Building a helical binder against a hydrogenase component, step by step

The surface in question is a patch with three characters. A greasy stretch of strand runs through its middle, a flexible loop lies at one end, and acidic residues sit in loops at the other. It belongs to a putative Ech hydrogenase component from Elusimicrobium minutum, and the chain shown may be only one domain of that protein. The binder is a 63-residue helical minibinder. Every complex here is a computer model, and every binding outcome is a prediction drawn from such models, not a measurement.

Target sequence: MLKKNTDEELKELLEKDFDGMITDVTIKKLHRVYCMALGKDIYPITEILMNKLGFDYLCTITGVDCGDSIHALYHWGSKEGVLLTIEAVLPMDNLKLKSITPLIRGAVYYERELADLLGVEVEGLPEGNRYPLDEDFPKDQYPLRKNWDAAKYIKEHEKQEAEIKKLEGDNLCQK
Starting binder sequence: GPASSLKDLLTRLAVAEGAAQAGNFDKFRRVMRSFSKADVEAIKKDKLYRKNYDKLKKVFDAQ

Predicted starting complex, target first:
């Protein structure tokens, strides 16, 4: 029975009880633990984390474009006040995750952010309204990627907006 | 010179695997050749890194 996790006890569990799926476990400072994993292992890691170590609070998922990879940082909180960050590496050539929403429903909007903003294919992500991007945002553009051409997007939408205003002016003018 | 950071090494291992899975064997080979002797020595000190490197090395040597 795990009634109390210290940072060193958590580090030992992360190193020994995750079937070799976790590496680079570092105690950054008191109650702030960091580790790395491969994106393909996030689902089984989450199962162990929740079932064996009792982590039940997913604070957020942060996505970062690193060029040939996207890194998804899963930030977990424990009841003991420990913040655990798992930095998962996703290769750009196979940018896939298995959704953890079957394990924790609170992940749904964070995973939608990865999909919409970075283009991560999240298998098993529940269907729902587009988030965080508007429904009319181009579906093949990912605003958090390094190669996204914001200037081109803005010019295209300025032209569309100006065209709409012109039509509205013609309808309102007159009468 | 010195070995790359552990974060960079894990990232390159993931990128190599992804390239191979996508059939981009030119990229796969390029990434596998990028590991210096110091990198390989550092990889061999960690079970996760070593396991992934050895798997990819078998694929690389078979080509």
């Amino acid at each position: 029975m795990l009634k109390k996790n210290t940072d060193e006890e958590l580090k030992e569990l992360l190193e020994k009880d995750f079937d070799g799926m976790i590496t680079d476990v570092t105690i950054k400072k008191l109650h702030r633990v960091y580790c790395m994993a491969l994106g393909k292992d996030i689902y089984p890691i989450t199962e162990i984390l929740m079932n064996k170590l009792g982590f039940d609070y997913l604070c957020t998922i942060t996505g970062v474009d690193c060029g040939d990879s996207i890194h998804a940082l899963y930030h977990w909180g424990s009841k003991e006040g420990v913040l655990l960050t798992i930095e998962a590496v996703l290769p750009m050539d196979n940018l896939k995750l298995k959704s953890i929403t079957p394990l924790i429903r609170g992940a749904v909007y964070y995973e939608r952010e990865l999909a919409d903003l970075l283009g991560v294919e999240v298998e098993g992500l529940p269907e729902g309204n587009r988030y965080p991007l508007d429904e009319d945002f181009p579906k093949d553009q990912y605003p958090l990627r390094k190669n996204w051409d914001a200037a081109k997007y803005i010019k295209e939408h300025e032209k569309q907006e100006a065209e709409i205003k012109k039509l509205e002016g013609d309808n309102l003018c007159q009468k | 010179g010195p070995a790359s950071s552990l974060k960079d090494l894990l990232t390159r291992l993931a990128v190599a695997e992804g390239a191979a899975q996508a059939g981009n064997f030119d990229k796969f080979r390029r990434v596998m050749r990028s590991f210096s002797k110091a990198d390989v020595e550092a990889i061999k000190k960690d079970k996760l890194y070593r396991k992934n490197y050895d798997k990819l090395k078998k694929v690389f040597d078979a080509q």

On the target, the greasy strand residues are M36, A37, L38 and V89, with E87 and H71 close by. The loop at one end is G20 to D24. The acidic end holds D68 and D93, next to N94, and K40 adds a positive charge on a helix. The binder lays its helix 1 across most of this. Its L10 covers M36, A37 and L38, its T11 and A14 rest on V89, its K7 pairs with E87, and its E17 pairs with K40. Binder K27, on helix 2, pairs with D68 and D93. Binder D46 hydrogen-bonds to T23, and L48 and Y49 on helix 4 cover the loop. In each step, mutations are made to the incumbent, the best design so far, and are kept only if the result is predicted to be better.

1. Q: L48 sits on helix 4 of the binder, against M21 and T23 of the target's loop. The mutation is L48->D, a greasy side chain exchanged for a negatively charged one. Tell me whether this variant is predicted to gain or lose affinity for the target. A: It is predicted to lose affinity, and by a large margin, so the starting design remains the incumbent. The model offers no trustworthy placement for D48, so there are no new contacts to read. A likely reason is that a charge is poorly suited to a spot where leucine rests on methionine.

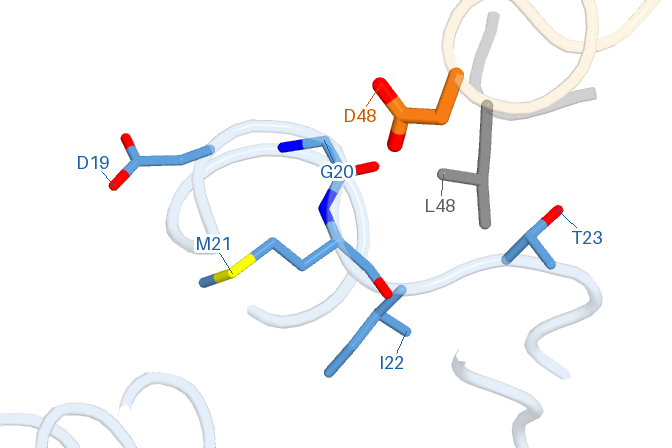
Close-up of L48->D laid onto the starting design's pose, with the old side chain gray, the new one orange, and target residues D19, G20, M21, I22 and T23 blue. Throughout, dashed lines are the polar contacts of just the one model drawn; the description keeps to bonds found in a majority of the models.

2. Q: A22, near the end of helix 1, is a small residue resting on the target's D93. The mutation is A22->H, which puts a bulky ring there. Is this variant predicted to be a stronger binder than the incumbent? A: No, it is predicted to be much weaker, and the incumbent stays. The new side chain has no reliably modelled position. Size is the probable problem, since histidine needs far more room than alanine.

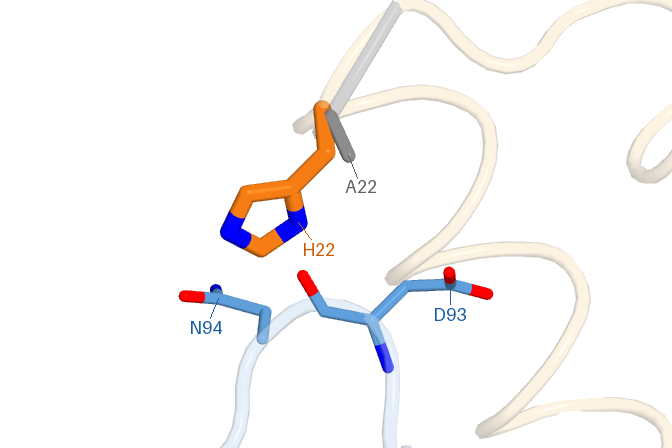
Close-up of A22->H laid onto the incumbent's pose, with target residues D93 and N94.

3. Q: V15 faces the target from the middle of helix 1 and touches D68. The mutation is V15->I, which adds a single carbon. Would this variant be predicted to bind the target weaker than the incumbent, or stronger? A: Weaker, most likely, by a plain margin, so V15 is retained. In the model, I15 still touches D68 and also reaches S69. More contact comes with a worse prediction, so the contacts do not explain this result.

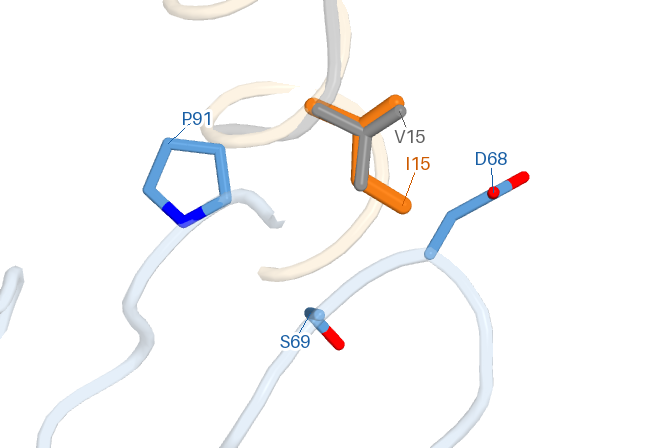
Close-up of V15->I, with target residues D68, S69 and P91.

4. Q: Two mutations on helix 1 arrive together. L6->R replaces a greasy residue that lies on D24 of the target, and T11->L replaces a polar one that lies on V89. Would you expect the pair to help this binder engage the target? A: No, the pair is predicted to hinder engagement badly, and neither mutation is carried forward. Neither new side chain is placed with any certainty. A positive charge near D24 looks reasonable on paper, and so does leucine near valine, so the cause stays open. The step cannot say which mutation does the harm.

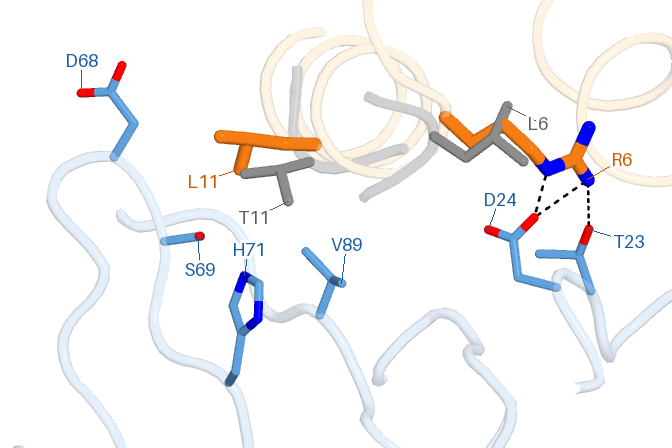
Close-up of T11->L and L6->R, with target residues T23, D24, D68, S69, H71 and V89.

5. Q: Back to A22, which rests on the target's D93. This time the mutation is A22->S, a side chain only slightly larger than alanine, and polar. Is predicted binding to the target enhanced by this variant? A: No, it is essentially unaltered in the prediction, and the incumbent keeps its alanine. S22 makes only a marginal contact with D93. Serine is nearly as small as alanine, which probably explains why it is tolerated here when histidine is not.

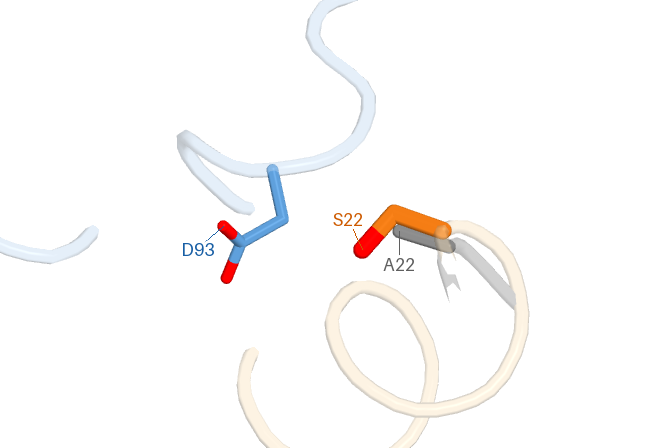
Close-up of A22->S, with target residue D93.

6. Q: Two more mutations on helix 1 come as a pair. K7->R alters a residue that lies against M36 and forms a salt bridge with E87, and V15->M alters the valine that touches D68. Does the pair strengthen how the binder is predicted to hold onto the target? A: No, predicted binding gets much weaker, and both mutations are dropped. The model settles on no dependable position for either residue. K7->R keeps the positive charge that E87 calls for, so charge offers no explanation, and the two effects cannot be separated here.

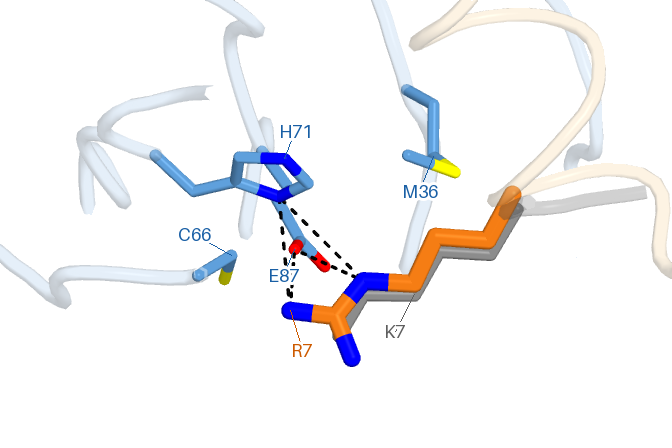
Close-up of K7->R, with target residues M36, C66, H71 and E87.

7. Q: Position 22 again, where alanine meets the target's D93. The mutation is A22->I, which is large and greasy. Tell me whether this variant is predicted to gain or lose affinity for the target. A: It is predicted to lose a great deal of affinity, and A22 stays. I22 cannot be placed reliably. Both bulky replacements, histidine and isoleucine, fare badly in the predictions while small serine does not, so room looks like the limit at this position.

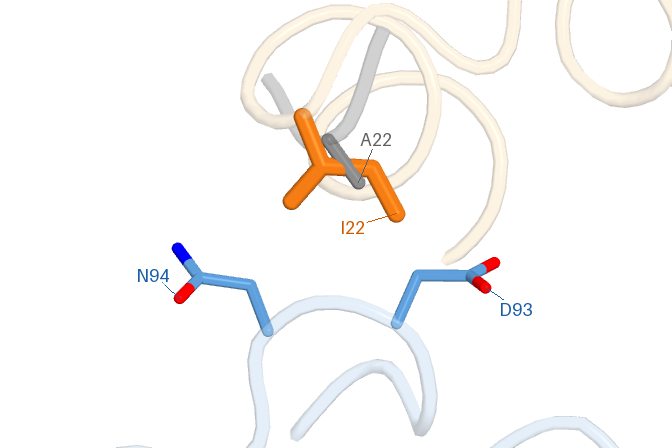
Close-up of A22->I laid onto the incumbent's pose, with target residues D93 and N94.

8. Q: Q21, toward the end of helix 1, hydrogen-bonds to the target's N94. The mutation is Q21->E, nearly the same shape but negatively charged. Is this variant predicted to be a stronger binder than the incumbent? A: Yes, it is predicted to be stronger, by a plain margin, and Q21->E becomes part of the new incumbent. E21 keeps the hydrogen bond to N94, and no other contact changes. The contacts therefore show that glutamate fits here, but not why it should be better.

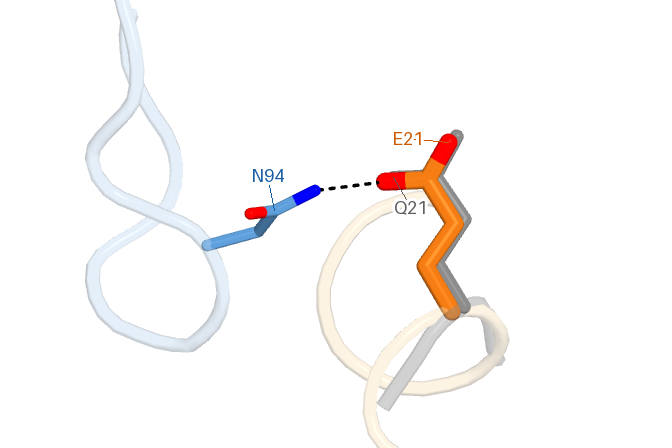
Close-up of Q21->E, with target residue N94.

9. Q: G18, on helix 1, has no side chain and only grazes P91, D93 and N94 of the target. The mutation is G18->T, which adds a branched side chain. Would this variant be predicted to bind the target weaker than the incumbent, or stronger? A: Much weaker, most likely, and the glycine stays. T18 has no credible modelled position. The likely reason is bulk, since any side chain takes up space that glycine leaves empty.

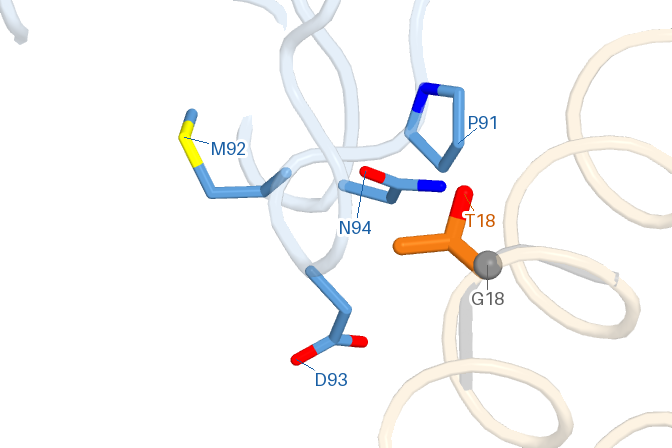
Close-up of G18->T laid onto the incumbent's pose, with target residues P91, M92, D93 and N94.

10. Q: L48 on helix 4 now lies over G20, M21 and T23 of the target's loop. The mutation is L48->I, equally greasy but branched differently. Would you expect it to help this binder engage the target? A: No, it is predicted to hinder engagement, plainly though not drastically, and L48 stays. I48 keeps only G20, and the neighboring D46 of the binder loses its hydrogen bond to T23. Those lost loop contacts probably account for the weaker prediction.

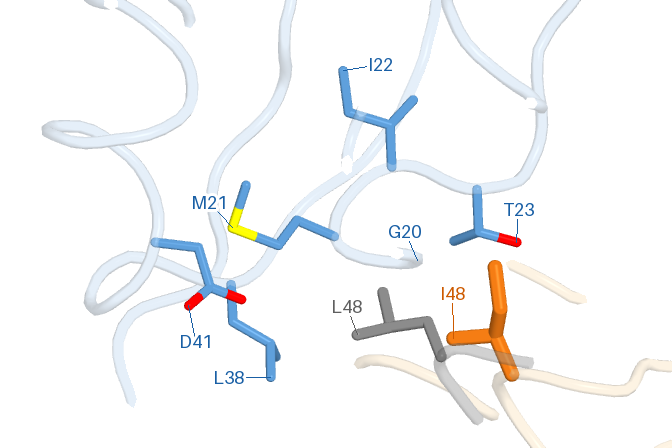
Close-up of L48->I, with target residues G20, M21, I22, T23, L38 and D41.

11. Q: Two mutations on different helices are made together. A14->I enlarges a small helix 1 residue that rests on V89, and Y49->Q removes an aromatic ring that rests on T23 from helix 4. Is predicted binding to the target enhanced by this variant? A: No, it is greatly diminished in the prediction, and neither mutation is kept. The model is unsure where both side chains go. With no variant separating the two, the fault could lie with either or both.

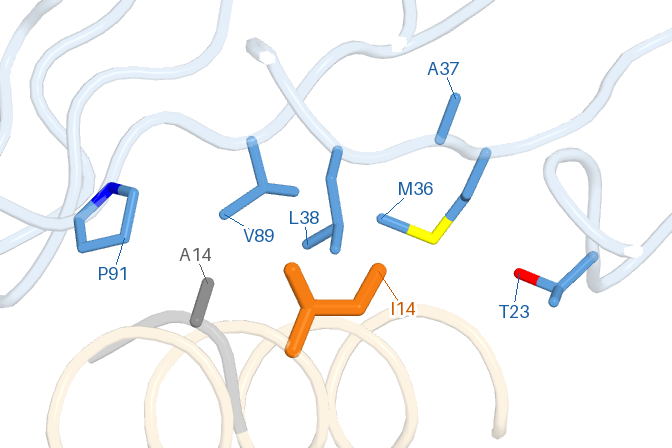
Close-up of A14->I, with target residues T23, M36, A37, L38, V89 and P91.

12. Q: L6, near the start of helix 1, rests its greasy side chain on the target's acidic D24. The mutation is L6->K, which is long and positively charged. Does it strengthen how the binder is predicted to hold onto the target? A: Yes, it is predicted to strengthen binding by a plain margin, and K6 joins the incumbent. K6 stays against D24 and now forms a salt bridge with it. Binder Y49 gains a hydrogen bond to D24, while L10 gives up its contact with A37. Opposite charges meeting at D24 are the likely reason.

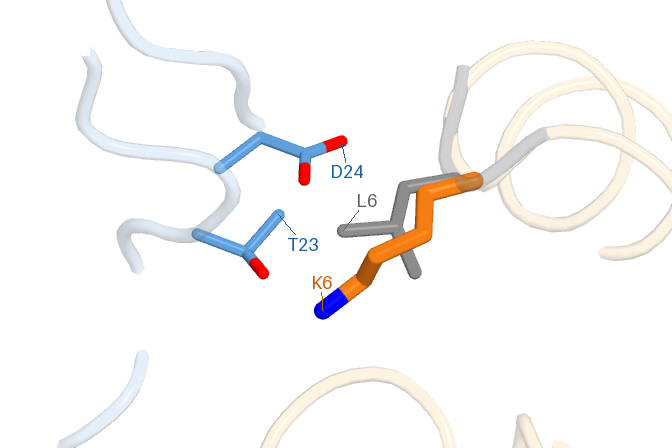
Close-up of L6->K, with target residues T23 and D24.

13. Q: A19, on helix 1, just grazes the target's D93. The mutation is A19->E, which is longer and negatively charged. Tell me whether this variant is predicted to gain or lose affinity for the target. A: It is predicted to lose affinity heavily, and A19 stays. No position for E19 can be trusted. A negative charge brought near the negative D93 would be expected to repel it, and the added length may hurt as well.

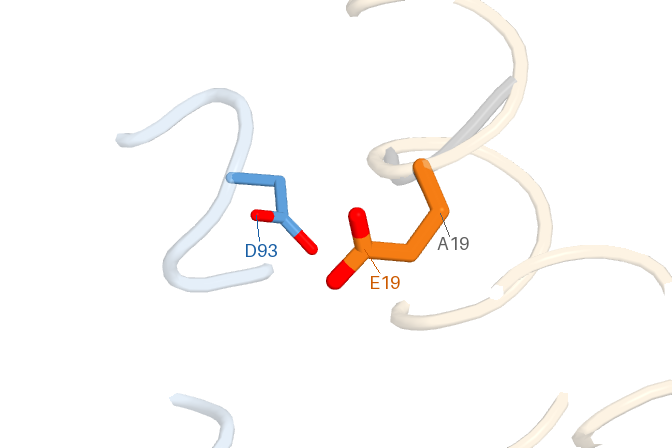
Close-up of A19->E laid onto the incumbent's pose, with target residue D93.

14. Q: E17, midway along helix 1, forms a salt bridge with the target's K40. The mutation is E17->R, which reverses the charge. Is this variant predicted to be a stronger binder than the incumbent? A: No, it is predicted to be much weaker, and E17 stays. R17 still lies against K40, but the salt bridge is gone. Both of the binder's contacts with D24, from K6 and Y49, vanish too. Two positive charges side by side are the probable cause.

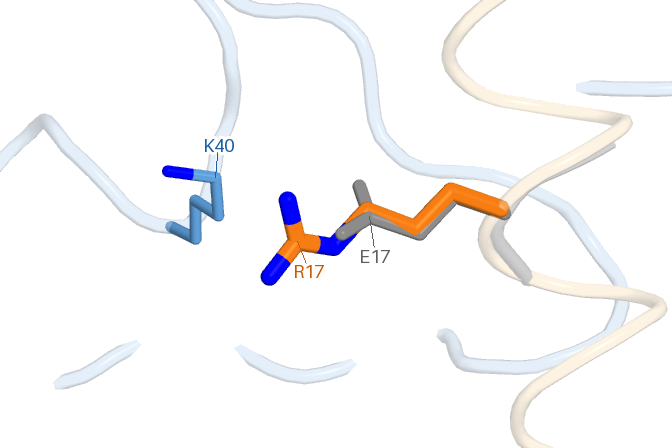
Close-up of E17->R, with target residue K40.

15. Q: A19 returns, still only grazing D93 of the target. The mutation is A19->H, a ring that can form hydrogen bonds. Would this variant be predicted to bind the target weaker than the incumbent, or stronger? A: Much weaker, most likely, so alanine holds its place. H19 does hydrogen-bond to D93, and binder residues A22 and N24 gain contacts there as well. In exchange, K6 loses its salt bridge with D24, and K27 loses both its salt bridge with D68 and its packing against D93. The larger side chain probably disturbs more than its new bond repays.

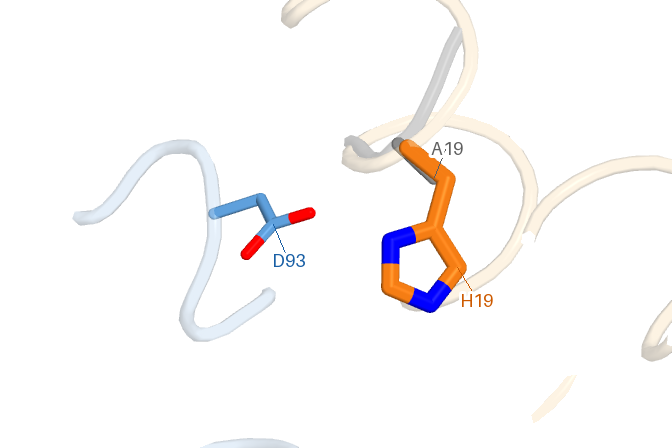
Close-up of A19->H, with target residue D93.

16. Q: L10 sits on helix 1 over the greasy strand, against M36 and L38 of the target. The mutation is L10->H, which is polar. Would you expect it to help this binder engage the target? A: No, it is predicted to hinder engagement severely, and L10 stays. H10 touches M36, A37, L38 and V89, and its side chain hydrogen-bonds to the backbone of A37. Elsewhere the binder loses the K6 salt bridge with D24, T11's contact with V89 and L48's contact with M21. A polar ring is probably a poor match for so greasy a patch, however many contacts it makes.

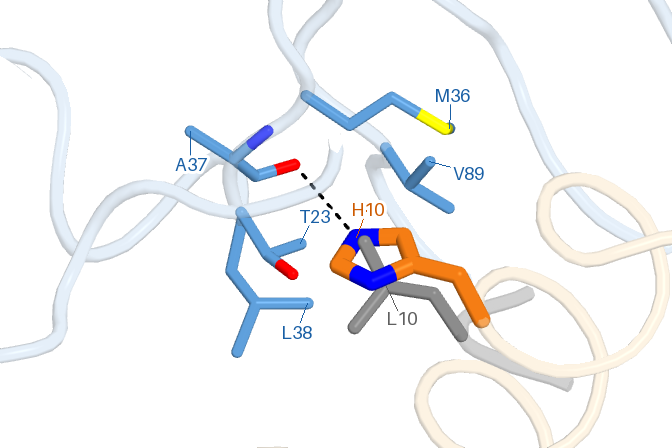
Close-up of L10->H, with target residues T23, M36, A37, L38 and V89.

17. Q: Two mutations come together. K7->R alters the helix 1 residue that touches M36 and H71 and pairs with E87. Y49->L alters the helix 4 residue that rests on T23 and hydrogen-bonds to D24. Is predicted binding to the target enhanced by this variant? A: Yes, it is greatly enhanced in the prediction, and both mutations enter the incumbent. R7 keeps M36 and the salt bridge with E87, and hydrogen-bonds to H71. L49 merely skims T23. L10 regains A37 and L48 reaches I22, but K6 loses its salt bridge with D24 and K27 its packing on D93. This mixed ledger does not explain so large a gain, and the step alone cannot divide the credit.

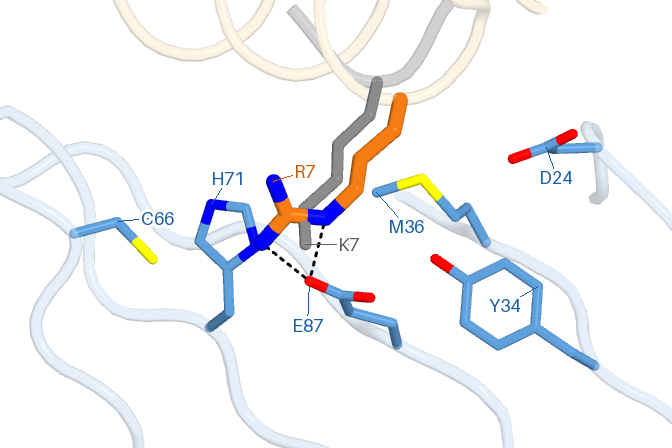
Close-up of K7->R, with target residues D24, Y34, M36, C66, H71 and E87.

18. Q: R7 now touches M36, hydrogen-bonds to H71 and pairs with E87. The mutation is R7->K, which restores the earlier lysine while leaving L49 in place. Does it strengthen how the binder is predicted to hold onto the target? A: No, predicted binding stays roughly where it was, and the incumbent keeps R7. K7 retains M36 and the salt bridge with E87 but loses the bond to H71, while L10 gains V89. Either positive charge seems to serve E87. It follows that most of the previous step's predicted gain probably comes from Y49->L.

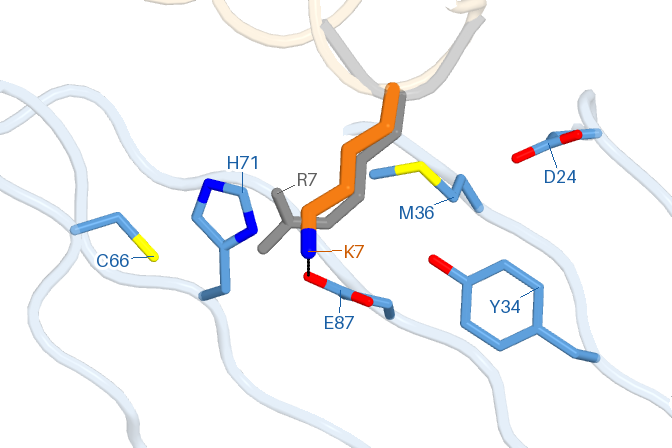
Close-up of R7->K, with target residues D24, Y34, M36, C66, H71 and E87.

19. Q: L48 now covers G20, M21, I22 and T23 of the target's loop. The mutation is L48->T, which is smaller and polar but uncharged. Tell me whether this variant is predicted to gain or lose affinity for the target. A: Neither; predicted affinity is about unchanged, and L48 stays. T48 touches the same four residues, and its side chain hydrogen-bonds to the backbone of G20 and I22. Binder K51 adds side-chain hydrogen bonds to the backbone of D19 and G20. The new polar contacts may offset the greasy surface given up.

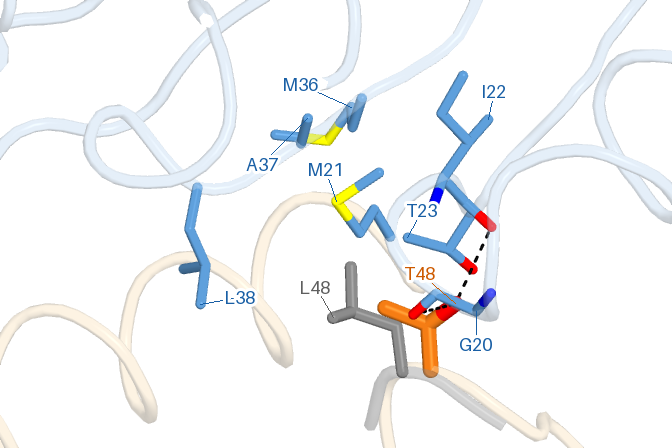
Close-up of L48->T, with target residues G20, M21, I22, T23, M36, A37 and L38.

The overall best is the incumbent left by step 17, which carries L6->K, K7->R, Q21->E and Y49->L. It is predicted to bind far better than the starting design.

Final binder sequence: GPASSKRDLLTRLAVAEGAAEAGNFDKFRRVMRSFSKADVEAIKKDKLLRKNYDKLKKVFDAQ

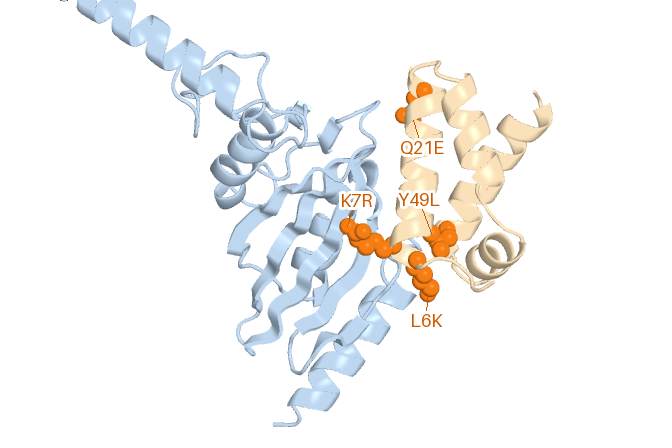
The whole final complex, with the target pale blue, the binder pale orange, and the side chains that differ from the start shown as orange spheres.

What does this target want from a binder? The predictions favor a helix that is greasy in the middle and charged where the target is charged. Over M36, A37 and L38, position 10 wants leucine, and polar histidine is disfavored despite its many contacts. Position 7 wants a positive charge for E87, with lysine and arginine about equal. Position 17 wants a negative charge for K40, and reversing it is costly.

Near D24, lysine at position 6 is favored over leucine. Its salt bridge is absent from the final model, though, and arginine was tried only alongside another mutation. At position 21, glutamate is favored over glutamine for reasons the contacts do not reveal.

Where helix 1 passes D93, small residues are favored. Position 22 accepts alanine or serine but not histidine or isoleucine, position 19 accepts neither glutamate nor histidine, and glycine at 18 should not become threonine. Valine at 15 is favored over isoleucine. Positions 11 and 14 were changed only in pairs, so their own preferences remain open.

Against the G20 to T23 loop, position 48 takes leucine or threonine, isoleucine less well, and aspartate very poorly. Leucine at 49 appears better than tyrosine, although it touches little. The broad lesson is to match charge with opposite charge, keep side chains small where space is short, and not to take a longer list of contacts as proof of a better predicted binder.